The target is an acyltransferase from Sinorhizobium.

Target sequence: MFEIFAKNKELIQVSGQKVIDNSSITVKGENSSVVIAGGGMYRGAKILIESDNSSVLIEEGVIFTGSIFLKGKGRNSVRIGRGSTFGNATIICSEGSSFSCGFDCMFAWAIEVRTTDSHGIFDLATGERVNAPENISIGNHVWVAAKATLAKGTTIGDGCVVGMNSFCNRDYGVENSIIVGNPARVARSGIRWERPLLG

Starting nanobody, numbered sequentially rather than by an antibody scheme: DVQLVESGGGLVQPGGSLRLSCAASGDTRRIYVMGWYRQAPGKQRELVATIFSSGSIDYADSVKGRFTISRDNAKNTVYLQMNSLRPEDTAVYYCNAFTIGKTNRIDHYWGQGTLVTVSS

Modelled complex:
Amino acid sequence: MFEIFAKNKELIQVSGQKVIDNSSITVKGENSSVVIAGGGMYRGAKILIESDNSSVLIEEGVIFTGSIFLKGKGRNSVRIGRGSTFGNATIICSEGSSFSCGFDCMFAWAIEVRTTDSHGIFDLATGERVNAPENISIGNHVWVAAKATLAKGTTIGDGCVVGMNSFCNRDYGVENSIIVGNPARVARSGIRWERPLLG
Amino acid sequence: DVQLVESGGGLVQPGGSLRLSCAASGDTRRIYVMGWYRQAPGKQRELVATIFSSGSIDYADSVKGRFTISRDNAKNTVYLQMNSLRPEDTAVYYCNAFTIGKTNRIDHYWGQGTLVTVSS
Repeated sequence: MFEIFAKNKELIQVSGQKVIDNSSITVKGENSSVVIAGGGMYRGAKILIESDNSSVLIEEGVIFTGSIFLKGKGRNSVRIGRGSTFGNATIICSEGSSFSCGFDCMFAWAIEVRTTDSHGIFDLATGERVNAPENISIGNHVWVAAKATLAKGTTIGDGCVVGMNSFCNRDYGVENSIIVGNPARVARSGIRWERPLLG
Repeated sequence: DVQLVESGGGLVQPGGSLRLSCAASGDTRRIYVMGWYRQAPGKQRELVATIFSSGSIDYADSVKGRFTISRDNAKNTVYLQMNSLRPEDTAVYYCNAFTIGKTNRIDHYWGQGTLVTVSS
């Protein structure tokens, strides 16, 4: 079972899972909730919500190892679509921002997702902040290869592949494409990928 | 916003049956999951059964085989058929719903509860 630490456990709804091992849910924020649909697998999964009015929704059949942190001010949210799998990911949302992915995504390991830089950078002359948080939105059937970073403002359409060790930081505006590099760019379009290993 | 109204609670003998209803109104199109929780005196509120918009259903182990959750989409109503009731099923039963907003944030809503008393 998940270890659950919360003032208001009625806002935490976890359905039956195939596996739960060494996993926890901590909710410190007021009026913050967690809903985890059934049939998934959670190993070494940590969900921490420090922010108020924030939420995590994980749909059916998700496999997750890693951490989800909703921190700071503002209403933060994470939504993970059905059947998506995470080998090991750290997902951080802060300052009123969100991360979402669609169904059947494949996130490898050493994945970092950050909607925020956590600290402010200001124009010296005007005093205006230049590094506001931005949402991250991943479509359906997206493969995010090992060591990739999805930084604030990343939007990736259905069927894309993010190459190993890539740094994504913008709306790529494409489907069925390979996105690679630091900073990442579209390298090829008109592709598809599939989970079975080729032997 | 979503409003939830429970009905169907009452006094019943052990081994008996009751059917609870939860009617939803308002922004019902955004409902992702509805369910039943119960709270016995001096205890924390606990999950009993849920039904997702996909049709997937979960039950707490303590009620499997005795309780059945179902949904009438035309009436936006969720039912809990409780059979083979036991004294330990005595509680206030609350209907609950979680909705998904445009920003993928979930919100939650509760009914006022309906009392079920199982005693000989």

All structures and binding outcomes here are computational predictions, and none has been measured.

Is it worth making N104D and D107L together? In the binder's CDR3, Asn104 hydrogen-bonds to target Arg79 and Ser100, while Asp107 forms a salt bridge with target Arg75. Probably not: binding is predicted to fall. Asp104 makes a salt bridge with Arg79 but gives up both of those hydrogen bonds, and Leu107 finds no lasting partner. The new charge pair apparently cannot repay the losses, though neither edit can be blamed alone.

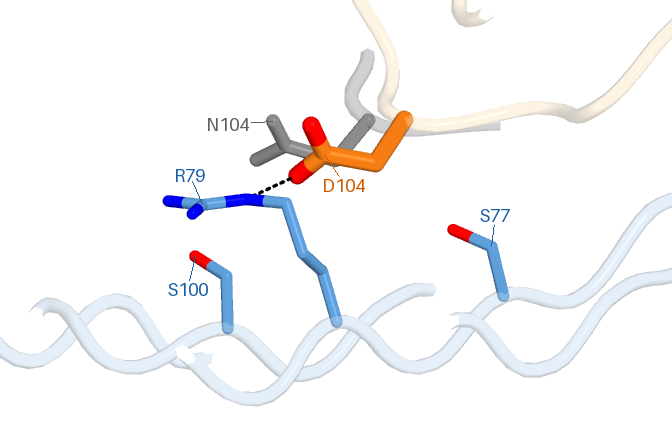
N104D is shown near target Ser77, Arg79 and Ser100, with the old side chain gray, the new one orange and target residues blue. Dashes in these pictures mark polar contacts in a single prediction; the text follows the consensus of the predictions, so the two can differ.

Does I57T give a binder at least as good as the parent sequence, the best design so far? Ile57, in CDR2, has no steady contact with the target. Yes, the mutant is predicted to surpass it, and I57T is carried forward. Thr57 is no more engaged, although nearby binder Phe52 now rests against target Ser15 and binder Asp58 loses its hydrogen bond to that serine. The contacts do not clearly explain the gain.

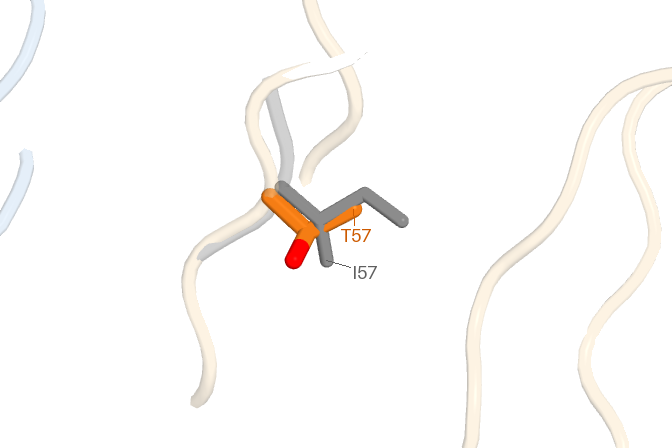
I57T is shown with no target residue close enough to draw.

Is binding impaired by R105Q? The binder's Arg105, in CDR3, lies against target Arg75, bringing like charges together. Yes, it is predicted to be badly impaired. Gln105 still touches Arg75, and binder Asp107 gains a salt bridge there, but binder Asn104 loses its hydrogen bond to target Ser100. Relieving an apparent repulsion may matter less than keeping this loop in shape.

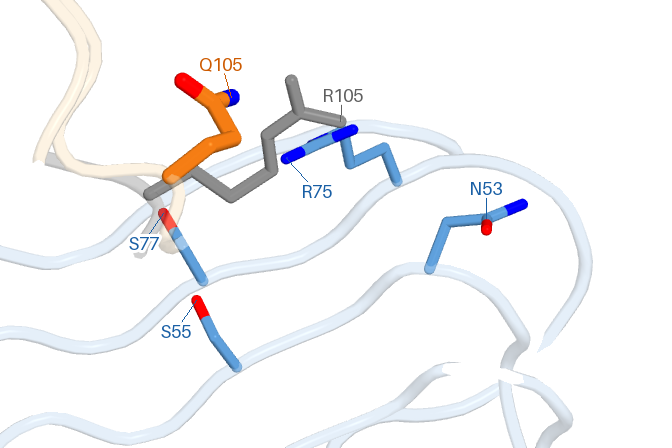
R105Q is shown with target Asn53, Ser55, Arg75 and Ser77.

Where does R105L belong: stronger binder, weaker binder or no change? It replaces the same arginine beside target Arg75 with a hydrophobic residue. Weaker binder, by prediction. Leu105 contacts target Arg75 and Ser77, but binder Ile100 slips off target Arg79, and binder Ile106 off target Leu57. Both replacements cost Asn104 its bond to Ser100, suggesting that Arg105 helps position its neighbors.

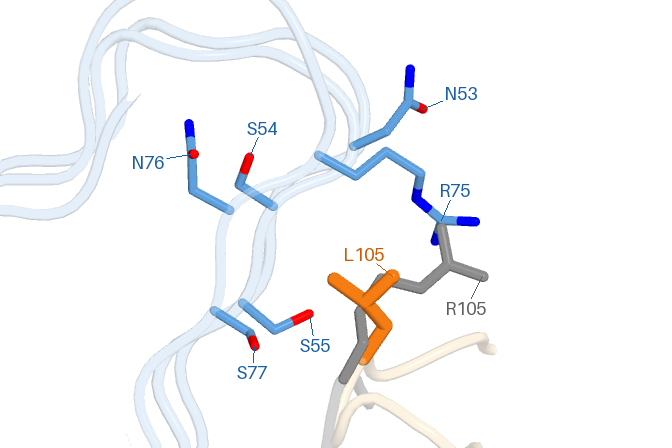
R105L is shown among target residues including Asn53, Arg75 and Ser77.

Would F52Y be worthwhile? The binder's Phe52, in CDR2, rests on target Ser15 and Ala37. Probably not, as a large drop in binding is predicted. Tyr52 stays on Ala37 and hydrogen-bonds to Ser15, but contacts shift around target Gln13, and binder Phe98 loses touch with both it and Leu11. A hydroxyl on a rigid ring may be hard to fit without displacing other residues.

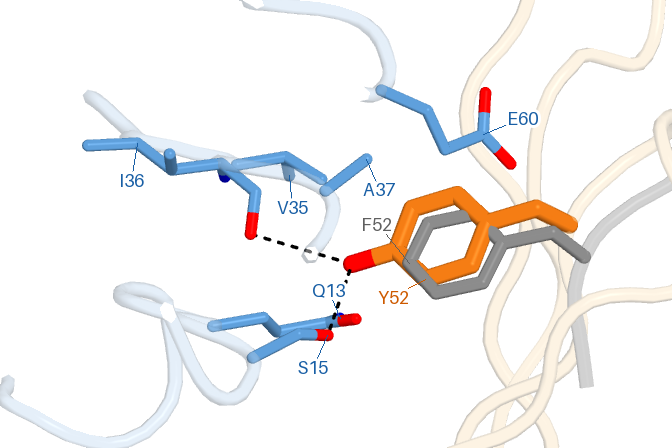
F52Y is shown with target residues including Gln13, Ser15 and Ala37.

Can H108Y at least match the parent sequence? His108, in the binder's CDR3, leans on target Leu11 and hydrogen-bonds to target Asn31. No, it is predicted to fall far short. The mutant cannot be placed reliably on the target, so its contacts are unknown. Tyrosine may be too long to reproduce histidine's combination of packing and hydrogen bonding.

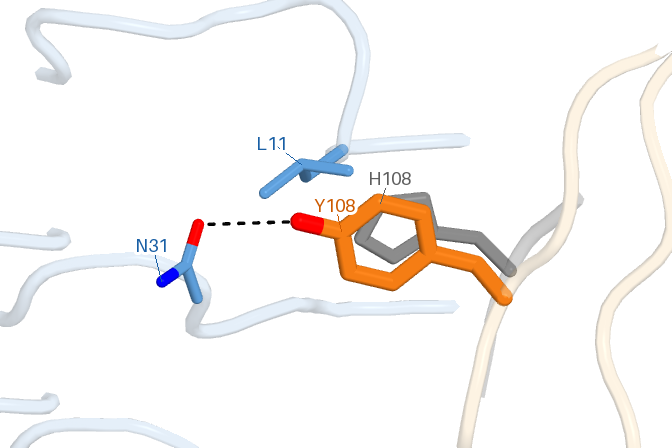
H108Y is shown beside target Leu11 and Asn31.

Does D58R harm binding? The binder's Asp58, in CDR2, touches target Ser15 and hydrogen-bonds to the backbone of Gly16. Yes, the model predicts weaker binding. Arg58 instead contacts target Val14 and bonds to its backbone, while binder Thr50 leaves target Gln13 and binder His108 loses its bond to target Asn31. A short hydrogen-bond acceptor seems to suit this spot better than a long donor.

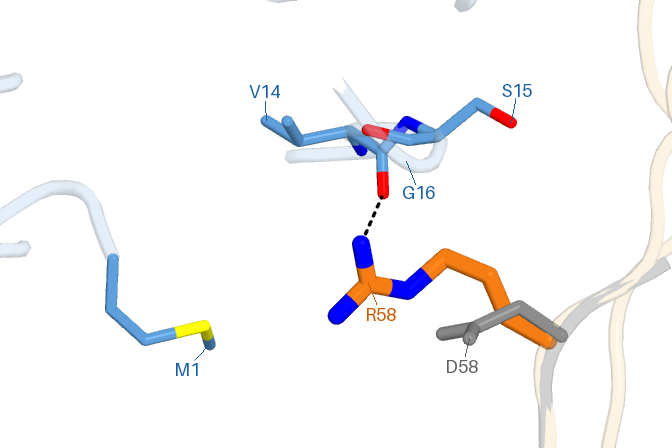
D58R is shown near target Val14, Ser15 and Gly16, with the old binder laid onto the new pose.

Do T50V and D58E together make a stronger binder, a weaker one or neither? In CDR2, Thr50 sits against target Gln13, and Asp58 meets target Ser15 and the Gly16 backbone. A much weaker one is predicted, with no trustworthy bound arrangement. Valine removes a hydroxyl beside a polar residue, and glutamate pushes the acidic group farther out. Either could be responsible.

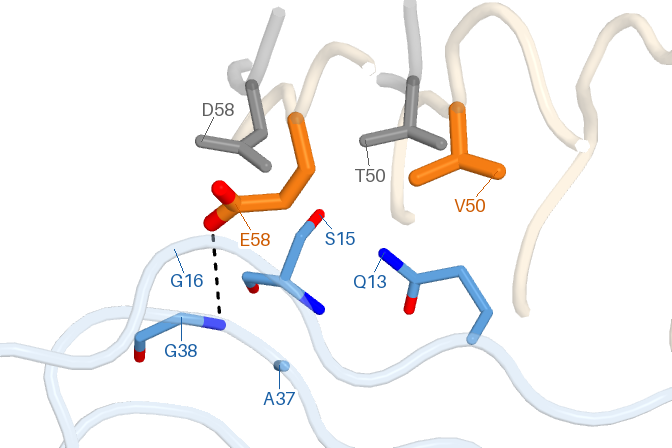
T50V and D58E are shown with target residues including Gln13, Ser15 and Gly16.

Is there anything to gain from F52R with S54K? In CDR2, Phe52 covers target Ser15 and Ala37, and Ser54 hydrogen-bonds to target Glu60. Not for binding: little change is expected, and the parent sequence stays. Arg52 keeps the Ala37 contact and hydrogen-bonds to Ser15, while Lys54 loses the Glu60 bond and sits near the like-charged target Arg82. The effects may offset each other, or flexible arginine may simply fit where tyrosine does not.

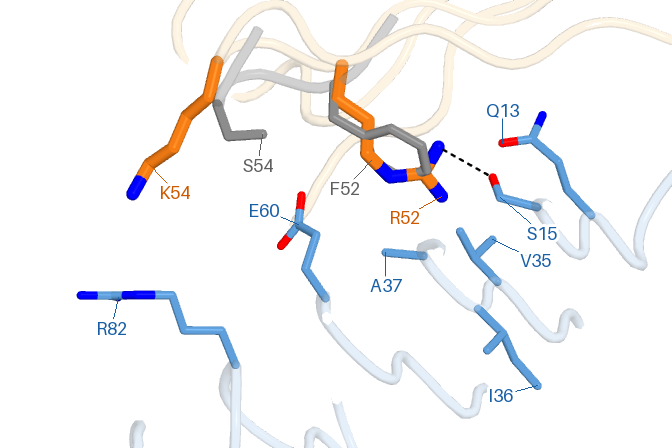
F52R and S54K are shown with target residues including Ser15, Ala37, Glu60 and Arg82.

Does F98Y hold its own against the parent sequence? Phe98, in the binder's CDR3, nestles against target Leu11, Gln13 and Val35. No, its predicted binding falls short. Tyr98 contacts target Ser33 and Val35 but leaves Leu11 and Gln13, and binder Asp58 and Asn104 lose their bonds to target Gly16 and Arg79, respectively. This partly hydrophobic patch appears to prefer a ring without a hydroxyl.

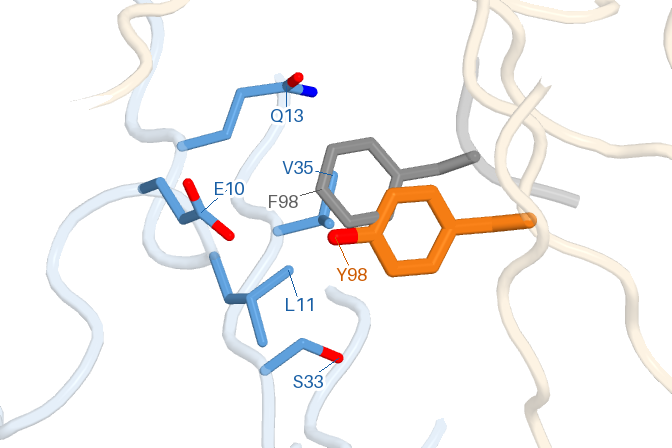
F98Y is shown with target Glu10, Leu11, Gln13, Ser33 and Val35.

Does binding suffer with Y32N and N104R? The binder's Tyr32, in CDR1, lies across target Leu57 and Glu59, and its Asn104 bonds to target Arg79 and Ser100. Yes, a severe loss is predicted, and no dependable pose emerges. One edit strips a ring from a hydrophobic contact, and the other puts a positive charge beside Arg79. Both are plausible causes, and this mutant cannot separate them.

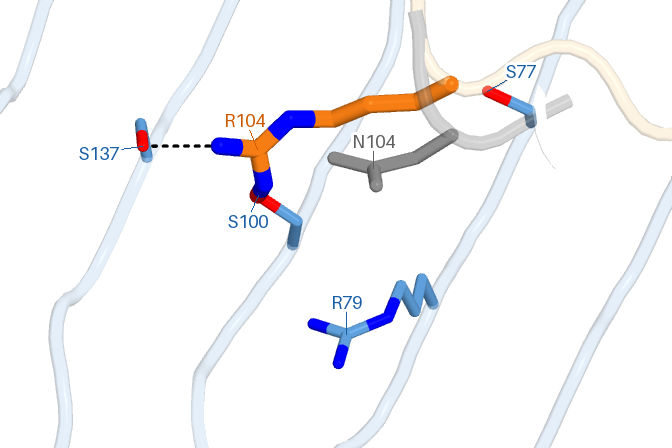
N104R is shown with target Ser77, Arg79, Ser100 and Ser137.

How would you sort R29S with I100V: stronger, weaker or unchanged? Arg29, in CDR1, has no regular partner on the target, while Ile100, in CDR3, spans target Leu57 and Arg79. The prediction is far weaker. Ser29 remains unengaged, and the shorter Val100 keeps Arg79 but no longer reaches Leu57. That lost hydrophobic contact could matter, though an indirect effect of R29S cannot be excluded.

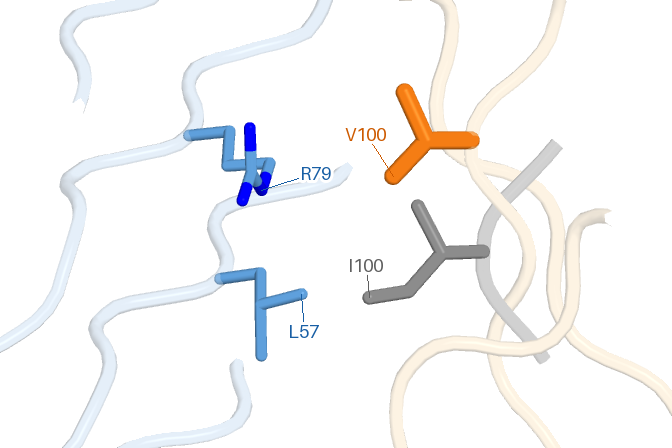
I100V is shown with target Leu57 and Arg79.

Are V33S and I106L worth making? Val33, in CDR1, only grazes target Gln13 and Val35. Ile106, in CDR3, sits on target Val35, Ser55 and Leu57, with a backbone hydrogen bond to Ser55. Probably, yes: a gain in binding is predicted, and both edits join the parent sequence. Ser33 hydrogen-bonds to Gln13, Leu106 keeps the isoleucine's contacts, and binder Phe98 now also reaches target Ser33. The new bond is an appealing explanation, but the leucine's shape may contribute too.

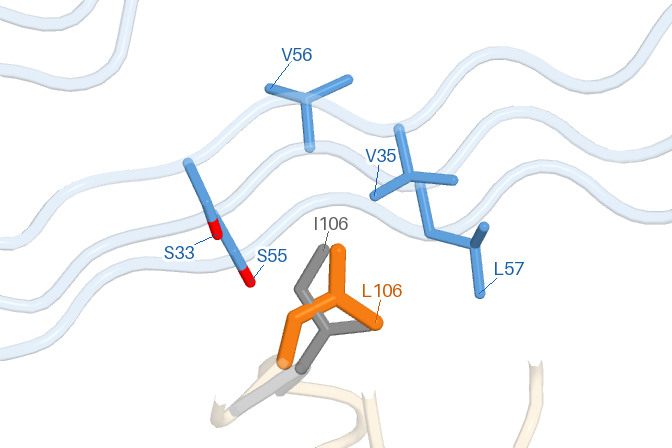
I106L is shown with target Ser33, Val35, Ser55, Val56 and Leu57.

Is a mutant with Y32S and S33F at least as good as this parent sequence? In CDR1, Tyr32 now covers target Val35, Leu57 and Glu59, and Ser33 bonds to target Gln13. No, it is predicted to be much worse, and its placement is too uncertain to read contacts from. Moving the aromatic ring one position along probably uncovers the hydrophobic patch and crowds Gln13, though the edits' separate effects are unknown.

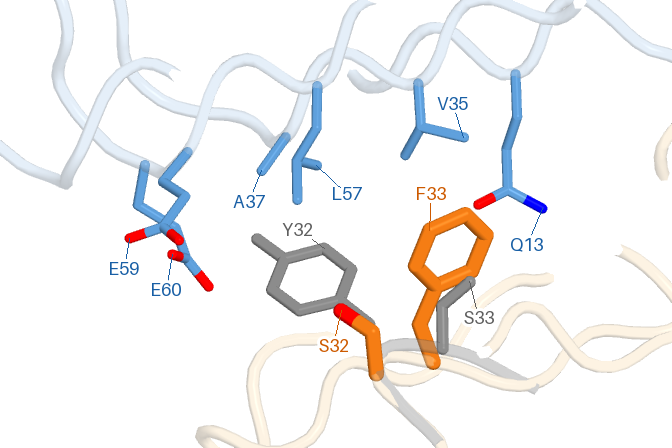
Y32S and S33F are shown near target Gln13, Val35, Leu57 and Glu59, with the mutant laid onto the earlier design's pose.

Is binding weakened by S33T? The binder's Ser33 hydrogen-bonds to target Gln13. Not at all: it is predicted to improve, and the edit is kept. Thr33 preserves the bond, and binder framework residue Leu47 now meets Gln13, although binder Tyr32 loses contact with target Glu59. Threonine combines serine's hydroxyl with valine's branched shape, which may hold the bond more steadily.

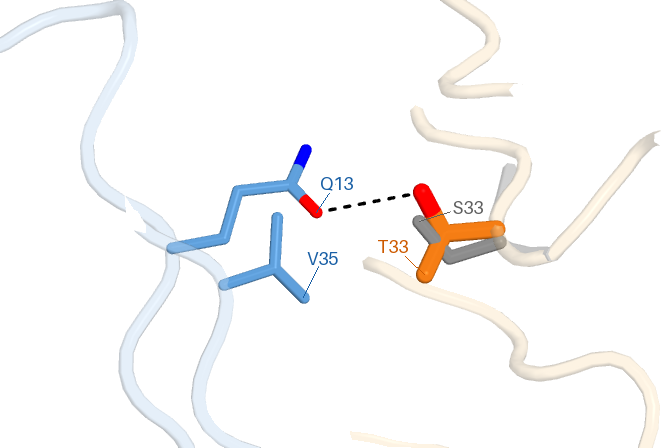
S33T is shown with target Gln13 and Val35.

This mutant is the best design overall. It differs from the start by V33T, I57T and I106L, has a confidently modelled interface, and is predicted to bind far better.

Final sequence: DVQLVESGGGLVQPGGSLRLSCAASGDTRRIYTMGWYRQAPGKQRELVATIFSSGSTDYADSVKGRFTISRDNAKNTVYLQMNSLRPEDTAVYYCNAFTIGKTNRLDHYWGQGTLVTVSS

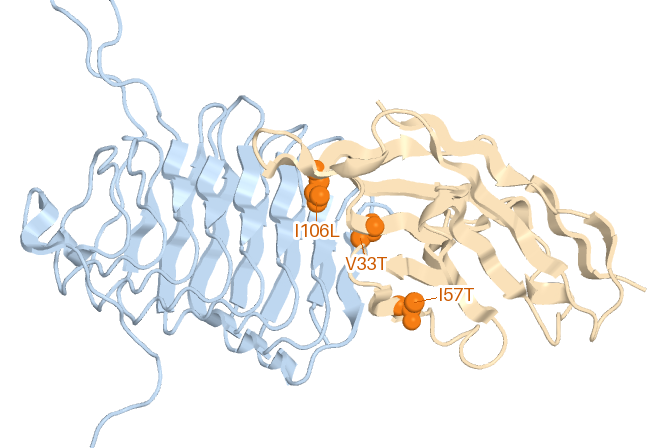
The final complex is shown with the target pale blue, the binder pale orange and the side chains that differ from the start as orange spheres.

So what does this target want? The predictions favor hydrophobic cover over its Leu11, Val35 and Leu57, supplied by binder Tyr32, Phe98, Ile100 and Leu106. Target Gln13 suits a small hydroxyl-bearing residue at binder position 33, preferably threonine, with further hydrogen bonds from binder Tyr37 and Asn96. The framework also holds target Glu10, through Tyr37, Arg45 and Trp110.

Around this core, the predictions favor compact polar side chains on the binder: Asp58 at the target's Gly16 backbone, Asn104 at Arg79 and Ser100, and His108 at Asn31. They also favor keeping binder Phe52 on target Ala37, threonine at the non-contacting position 57, and Arg105 despite its like-charged neighbor. They argue against tyrosine at binder positions 52, 98 and 108 and arginine at 58. Less certainly, since those edits come in pairs, they discourage shrinking residues 32 or 100, enlarging residue 33 to a ring, or putting a charge at 104.